Target, a ClpA/ClpB-like protein from Actinomycetota: MFERFTDRARRVVVLAQEQARQMNHNYIGTEHILLGLIAEGEGIAAQVLHDLEIELTAMRADVEQIIGRGKQEPAGYIPFTPRAKKVLEMSHMEAVQLGHSYIGTEHVLLGLVIEHEGVGAQVLERRGAALEDLRARILARLGQRPTVSDEAAGPAQAVIHSLEEENRLLRKEIDRLRRILAYPPLDGQLSDRRLPGESGHE

Starting nanobody binder (both chains numbered sequentially): QVQLQESGGGLVQPGGSLRLSCIASGRTEILNDMGWFRQVPGKERTFVSGIDLGGGYTYYVNSVKGRFTISRDRAKNTVYLQMNSLKPEDTAVYYCAAAEEFFDYDYWGQGTQVTVSS

Computed backbone of the complex, before any changes:
Amino acid sequence: MFERFTDRARRVVVLAQEQARQMNHNYIGTEHILLGLIAEGEGIAAQVLHDLEIELTAMRADVEQIIGRGKQEPAGYIPFTPRAKKVLEMSHMEAVQLGHSYIGTEHVLLGLVIEHEGVGAQVLERRGAALEDLRARILARLGQRPTVSDEAAGPAQAVIHSLEEENRLLRKEIDRLRRILAYPPLDGQLSDRRLPGESGHE
Amino acid sequence: QVQLQESGGGLVQPGGSLRLSCIASGRTEILNDMGWFRQVPGKERTFVSGIDLGGGYTYYVNSVKGRFTISRDRAKNTVYLQMNSLKPEDTAVYYCAAAEEFFDYDYWGQGTQVTVSS
Repeated sequence: MFERFTDRARRVVVLAQEQARQMNHNYIGTEHILLGLIAEGEGIAAQVLHDLEIELTAMRADVEQIIGRGKQEPAGYIPFTPRAKKVLEMSHMEAVQLGHSYIGTEHVLLGLVIEHEGVGAQVLERRGAALEDLRARILARLGQRPTVSDEAAGPAQAVIHSLEEENRLLRKEIDRLRRILAYPPLDGQLSDRRLPGESGHE
Repeated sequence: QVQLQESGGGLVQPGGSLRLSCIASGRTEILNDMGWFRQVPGKERTFVSGIDLGGGYTYYVNSVKGRFTISRDRAKNTVYLQMNSLKPEDTAVYYCAAAEEFFDYDYWGQGTQVTVSS
């Protein structure tokens, strides 16, 4: 998932965990990803949010008003929610749509808005952060034109790029599942497991 | 497949220092994140510190900030935990952990005992 993330986008992910821990939450939701984007402070996403007068203190207050704080600091690591994972997956797709070989803070921000159902998207939308405005501001900061107007290479090139990326992600998932089948978890979380030592029935 | 081997644990007086090492071997190129956890007998394993293997960003639980420093030697596939100003409550088995996806730790070392007492 994070192979193509820039160093700043990876830092946003770490800051999202720190924000969740600071709020005593035992999960990383879309709201924490948003706070991580703002807390990172220097990437294109932070610059765009700053241009829209979106600041960490106000956004933390909005988030806390909606979801509250937890009771105690989590003891272990803090997992992503399914919706937060969906935002990160949409960040990959937005990078592909823009013809980018990397996933930056700007793509994570777009993923939040495209997903649109999480607390992170709701808070952004209340502050007037429409998807089309965000895309335009991001492209202006990158010095790039919208992909639709620059499709001289044609739809076939875009499809090929998207398929190559999907193939790579699927191969990574196959490798993960092969590890699980070779070394199953103690409590048996996977339903359709093969017997250890045989992989021929994939 | 990734294997992790910790070293550097031992007995130290309060206020003392120890440096833990974790050598990663195997398919280490697939890792995004490495970190340290600790476990006191009868309690669950708790997070201590982590490092982003791509960008080098480090992070810590509040109880160790300013006292512990995580670092990496890329050439040796080794992560270090420098533990300064050690307290009796730091006594635990320390585990190295590694993840392909951030915070999804699939790989664990065998642990190294750290004991802080007079």

All structures and binding outcomes here are computed, not measured.

## Step 1

Binder Y57 in CDR2 touches target R11, and F102 in CDR3 touches target F2, R10 and V13. Would Y57->F with F102->W hurt the binder's grip?

Yes, predicted binding weakens sharply, and no reliable pose emerges. Tryptophan may be too bulky here, though either mutation could be responsible.

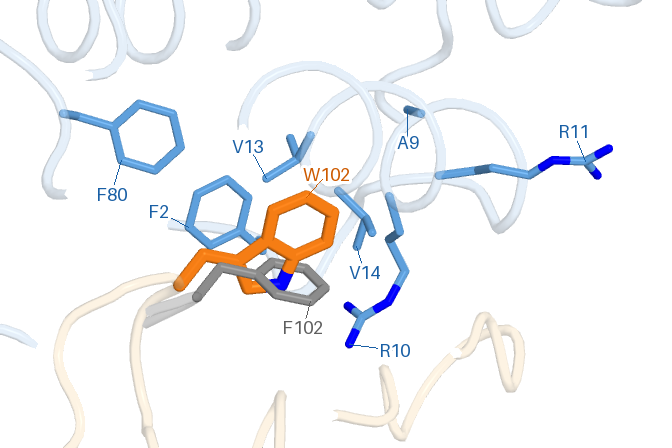
F102->W near target F2, R10 and V13, with the old side chain gray, the new one orange and the target blue. The close-ups each come from a single predicted structure, whose polar contacts are dashed; the discussion ignores those that don't recur across predictions.

## Step 2

Binder G54 and G55 graze target D7 and R10, while Y59 rests on target V14 and E18. Do G54->I, G55->L and Y59->R raise binding?

They don't; predicted binding plunges, leaving the pose uncertain. Replacing both glycines may strain or crowd CDR2.

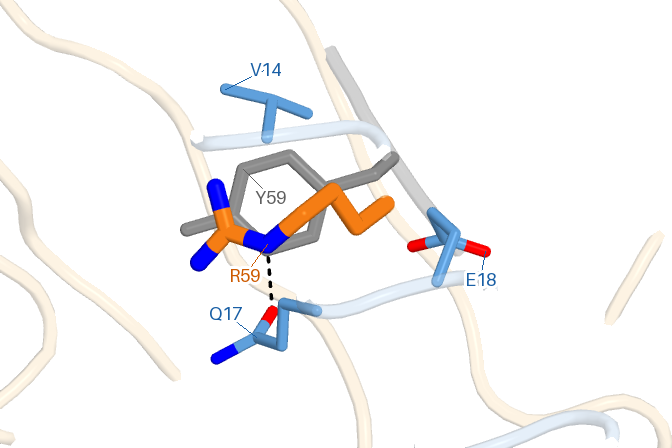
Y59->R near target V14, Q17 and E18.

## Step 3

Binder F102 meets target F2, R10 and V13; Y107 has no steady partner. What would you expect from F102->W with Y107->E?

Probably weaker binding. The pose shifts, and W102 meets target F5, R10, V13 and F80, while E107 stays free. The larger ring may force a less favorable seating.

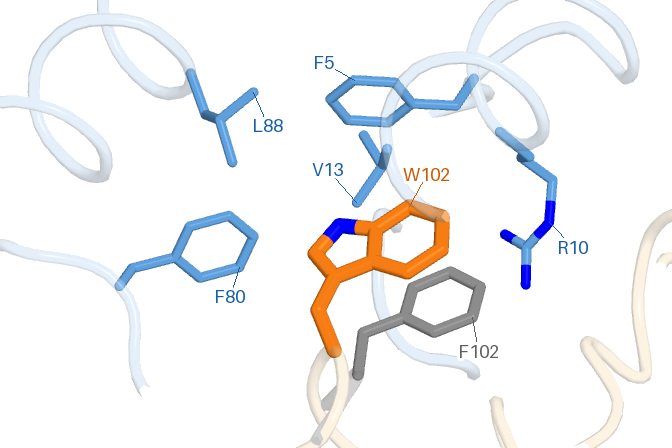
F102->W near target F5, R10, V13 and F80.

## Step 4

Binder Y57 touches target R11, E100 forms a salt bridge with target R179, and Y107 is free. Would Y57->E, E100->W and Y107->Q loosen the grip?

Yes, greatly, according to the prediction, which finds no dependable pose. Losing the ring at 57 or the salt bridge could explain it.

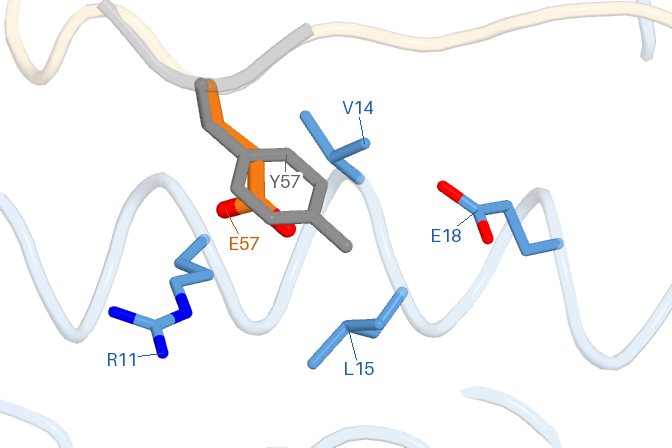
Y57->E near target R11, V14, L15 and E18.

## Step 5

In CDR3, binder F103 lies against target V13, Q17, I28 and F80, and Y105 against target Y77. Say whether F103->I with Y105->W raises binding.

It doesn't; computed binding falls steeply, with no trustworthy pose. Reshaping both aromatic contacts together may unsettle this loop.

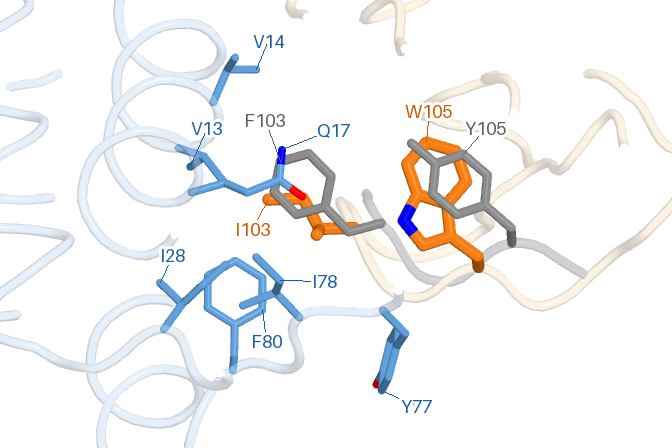
F103->I and Y105->W near target V13, Q17, Y77 and F80.

## Step 6

Binder Y57, E100 and Y105 contact target R11, R179 and Y77, respectively. What should Y57->E, E100->W and Y105->I do to binding?

Probably weaken it greatly; the model cannot place the binder reliably. The first two mutations recur from step 4, casting suspicion on them without separating their effects.

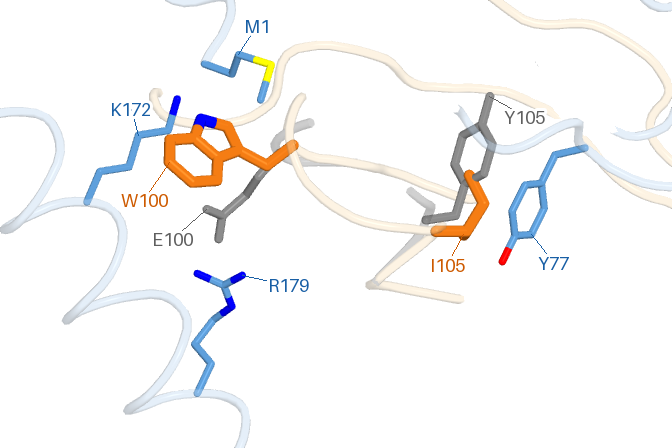
E100->W and Y105->I near target Y77 and R179.

## Step 7

Binder R27 in CDR1 has no steady contact, D52 forms a salt bridge with target R10, and G54 brushes target D7 and R10. Would R27->K, D52->N and G54->H hurt the grip?

Yes, a large loss is predicted, and the pose is unresolved. Asparagine may give up the charge pairing without adding useful packing, or histidine may crowd the loop.

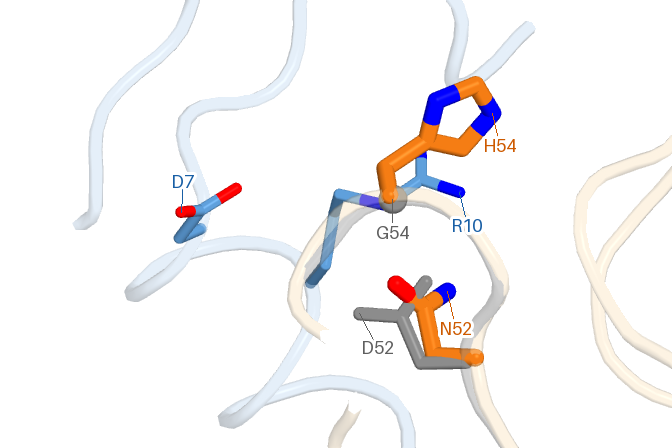
G54->H and D52->N near target D7 and R10.

## Step 8

Binder E100 pairs with target R179, and F102 covers target F2, R10 and V13. Does E100->D with F102->N raise binding?

It doesn't; modelled binding drops heavily, without a credible pose. Polar asparagine likely suits this largely hydrophobic patch poorly, and aspartate has less reach.

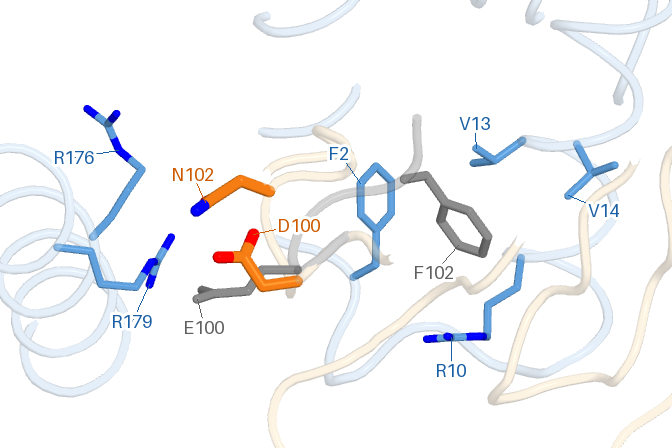
F102->N and E100->D near target F2, V13 and R179.

## Step 9

Binder D52 pairs with target R10, and Y59 touches target V14 and E18. What would you expect from D52->E with Y59->F?

Probably much weaker binding, with no settled pose. Both mutations are conservative, but the longer acid may fit badly, or the tyrosine hydroxyl may matter.

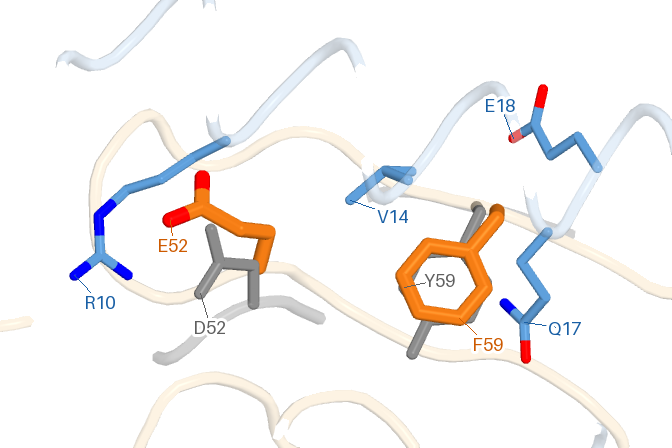
Y59->F and D52->E near target R10, V14 and E18.

## Step 10

Binder Y59 touches target V14 and E18; F103 meets target V13, Q17, I28 and F80; Y105 meets target Y77. Would Y59->A, F103->N and Y105->F hurt the grip?

Yes, severely in the model, which yields no firm pose. The likely cost is the nonpolar surface removed at 59 and 103.

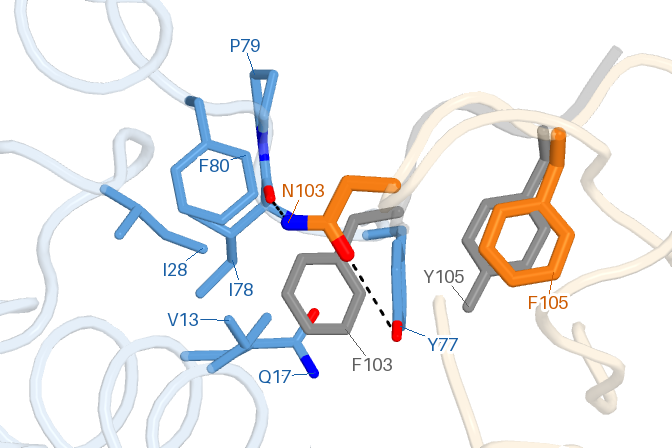
F103->N and Y105->F near target V13, Y77 and F80.

## Step 11

Binder G54 skims target D7 and R10, while F103 nestles among target V13, Q17, I28 and F80. Say whether G54->D with F103->G raises binding.

It doesn't; predicted binding is far lower and the placement unreliable. Glycine at 103 presumably leaves a hydrophobic patch uncovered.

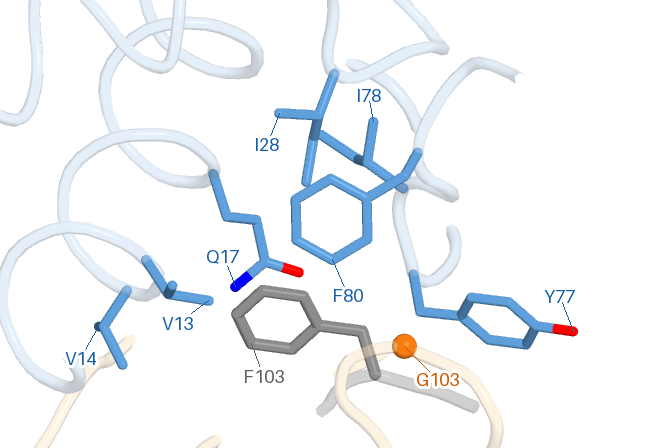
F103->G near target V13, Q17, I28 and F80.

## Step 12

Binder D52 pairs with target R10, G55 grazes target D7 and R10, and F102 touches target F2, R10 and V13. What should D52->L, G55->D and F102->L do to binding?

Probably strengthen it, and this variant becomes the working design. In a shifted pose, L52 lies against target R10, R11 and V14, D55 touches target D7 and forms a salt bridge with R11, and L102 meets target F2, V13 and V14. Binder Y57 and E101 gain hydrogen bonds to target E18 and the F2 backbone, respectively.

Leucine can pack against valine and the nonpolar stems of arginines, so extra packing and a new charge pair plausibly outweigh the lost one. No mutation can be credited alone.

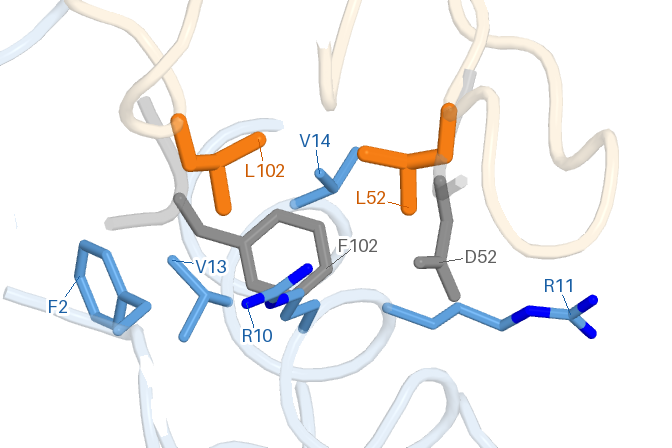
F102->L and D52->L near target F2, R10, R11, V13 and V14.

## Step 13

Binder F103 now touches target V13, V14, Q17 and Y77, and Y105 has no steady contact. Would F103->I with Y105->W hurt this design's grip?

No, predicted binding holds about steady, and the working design is unchanged. The pose moves: I103 meets target Q17 and F80, W105 grazes target R193, and binder F47 gains target R21. This pair may cost less than in step 5 because 105 no longer has a contact to lose.

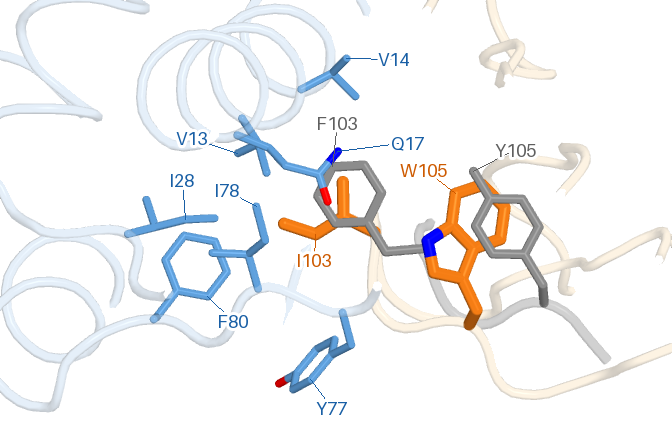
F103->I and Y105->W near target Q17, Y77 and F80.

## Step 14

Binder Y57 lies along target R11, V14, L15 and E18, hydrogen-bonding to E18. F103 touches target V13, V14, Q17 and Y77. Does Y57->F with F103->I raise binding?

It does in the prediction, and both mutations join the working design. F57 keeps target R11, V14 and L15, while I103 trades target Y77 for F80. As the pose shifts, binder F37 and E44 reach target G76 and A75, and a backbone hydrogen bond between binder R45 and target G76 replaces that between binder F47 and target A75.

The ring at 57 seems to matter more than its hydroxyl, and the framework's new seating may also help.

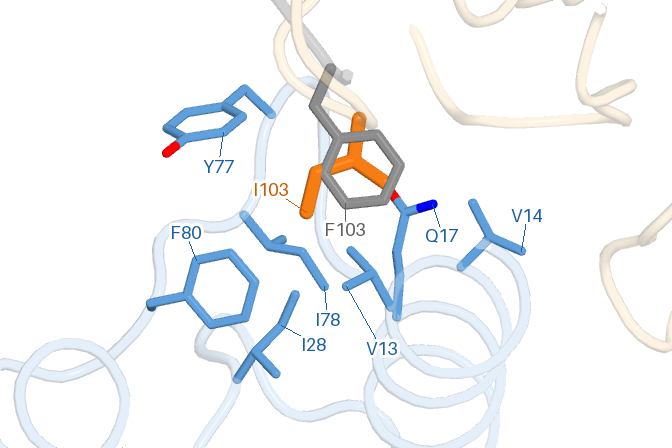
F103->I near target V13, V14, Q17 and F80.

## Step 15

Binder D33 in CDR1 brushes target V14, and I103 contacts target V13, V14, Q17 and F80. What would you expect from D33->Y with I103->L?

Probably much weaker binding. Y33 presses on target V14, L103 loses target F80, and the pose changes. Binder L52 loses target V14, binder K65 its salt bridge to target E18, and binder E101 its hydrogen bond to the target M1 backbone. Tyrosine may displace its neighbors, or leucine's different branching may fit less well.

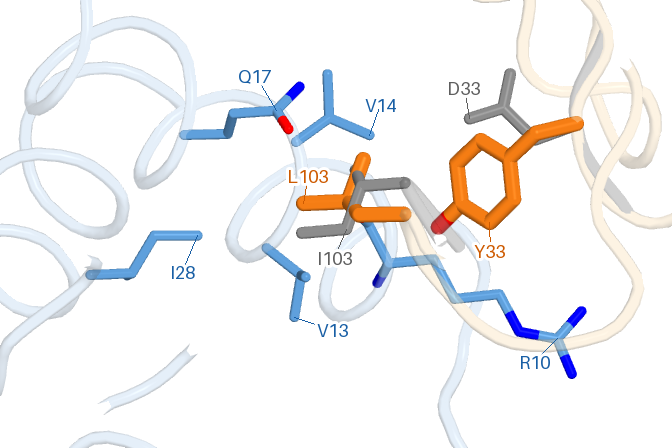
I103->L and D33->Y near target V13, V14 and Q17.

## Step 16

Binder F57 covers target R11, V14 and L15, while Y105 just reaches target Q17. Would F57->M with Y105->D hurt the grip?

Yes, predicted binding suffers badly, and no convincing pose remains. Flexible methionine may be a poor substitute for a flat ring, though the added charge could also contribute.

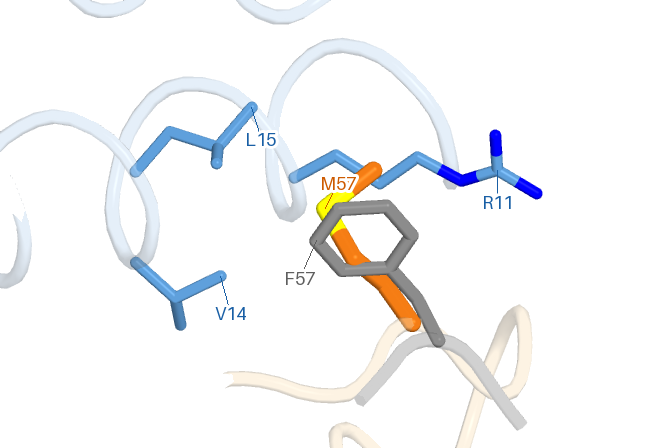
F57->M near target R11, V14 and L15.

## Step 17

Binder F57 rests on target R11, V14 and L15, and Y59 on target V14. Say whether F57->E with Y59->M raises binding.

It doesn't; computed binding is far weaker and the pose doubtful. Both rings over target V14 disappear, and glutamate likely fits poorly beside nonpolar residues and acidic target E18.

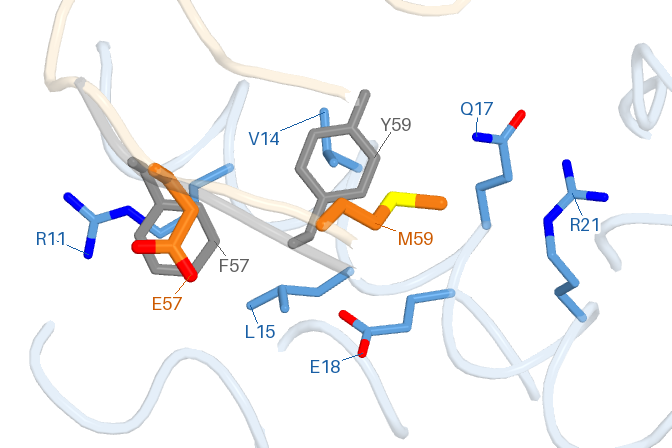
Y59->M and F57->E near target R11, V14, L15 and E18.

## Step 18

In CDR1, binder I30 has no steady contact, and D33 grazes target V14. What should I30->S with D33->E do to binding?

Probably strengthen it, so both are kept. S30 stays free, and E33 still only brushes target V14. Binder F47 and Y59 gain packing against target E18, and I103 trades target V13 for Y77. Binder N32 loses its hydrogen bond to target R10, and K65 its salt bridge to target E18. These contacts don't clearly explain the gain.

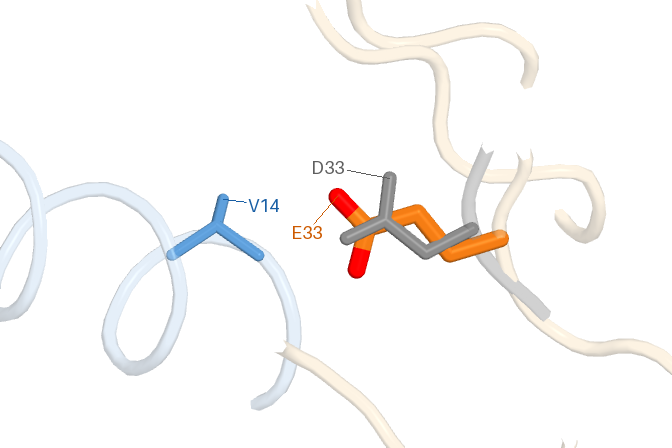
D33->E beside target V14.

## What the predictions favor

The best design carries the mutations from steps 12, 14 and 18. It is predicted to bind far better than the start, with a confidently modelled interface.

Final sequence: QVQLQESGGGLVQPGGSLRLSCIASGRTESLNEMGWFRQVPGKERTFVSGILLGDGFTYYVNSVKGRFTISRDRAKNTVYLQMNSLKPEDTAVYYCAAAEELIDYDYWGQGTQVTVSS

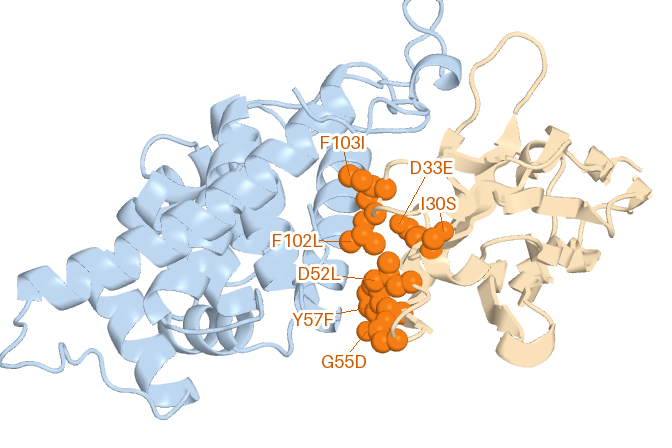
The final complex, with the target pale blue, the binder pale orange and mutated side chains as orange spheres.

The predictions favor nonpolar cover for the target helix spanning R10 to E18, especially V14. In CDR2, that means leucine at 52, an aromatic ring at 57 and tyrosine at 59, with aspartate at 55 pairing with target R11. In CDR3, they favor medium-sized hydrophobic side chains: leucine at 102 against target F2, R10 and V13, and isoleucine at 103 against target V14, Q17, Y77 and F80.

Around this core, binder E101 hydrogen-bonds to the backbone of target M1 and F2, and D104 touches target Y77. Framework residues F37, E44 and F47 rest on target G76, A75, and E18 and R21, respectively.

The predictions disfavor tryptophan or asparagine at 102, asparagine or glycine at 103, losing the ring at 57, and replacing G54, Y59 or E100. Every mutation was tried in combination, so these preferences remain inferences.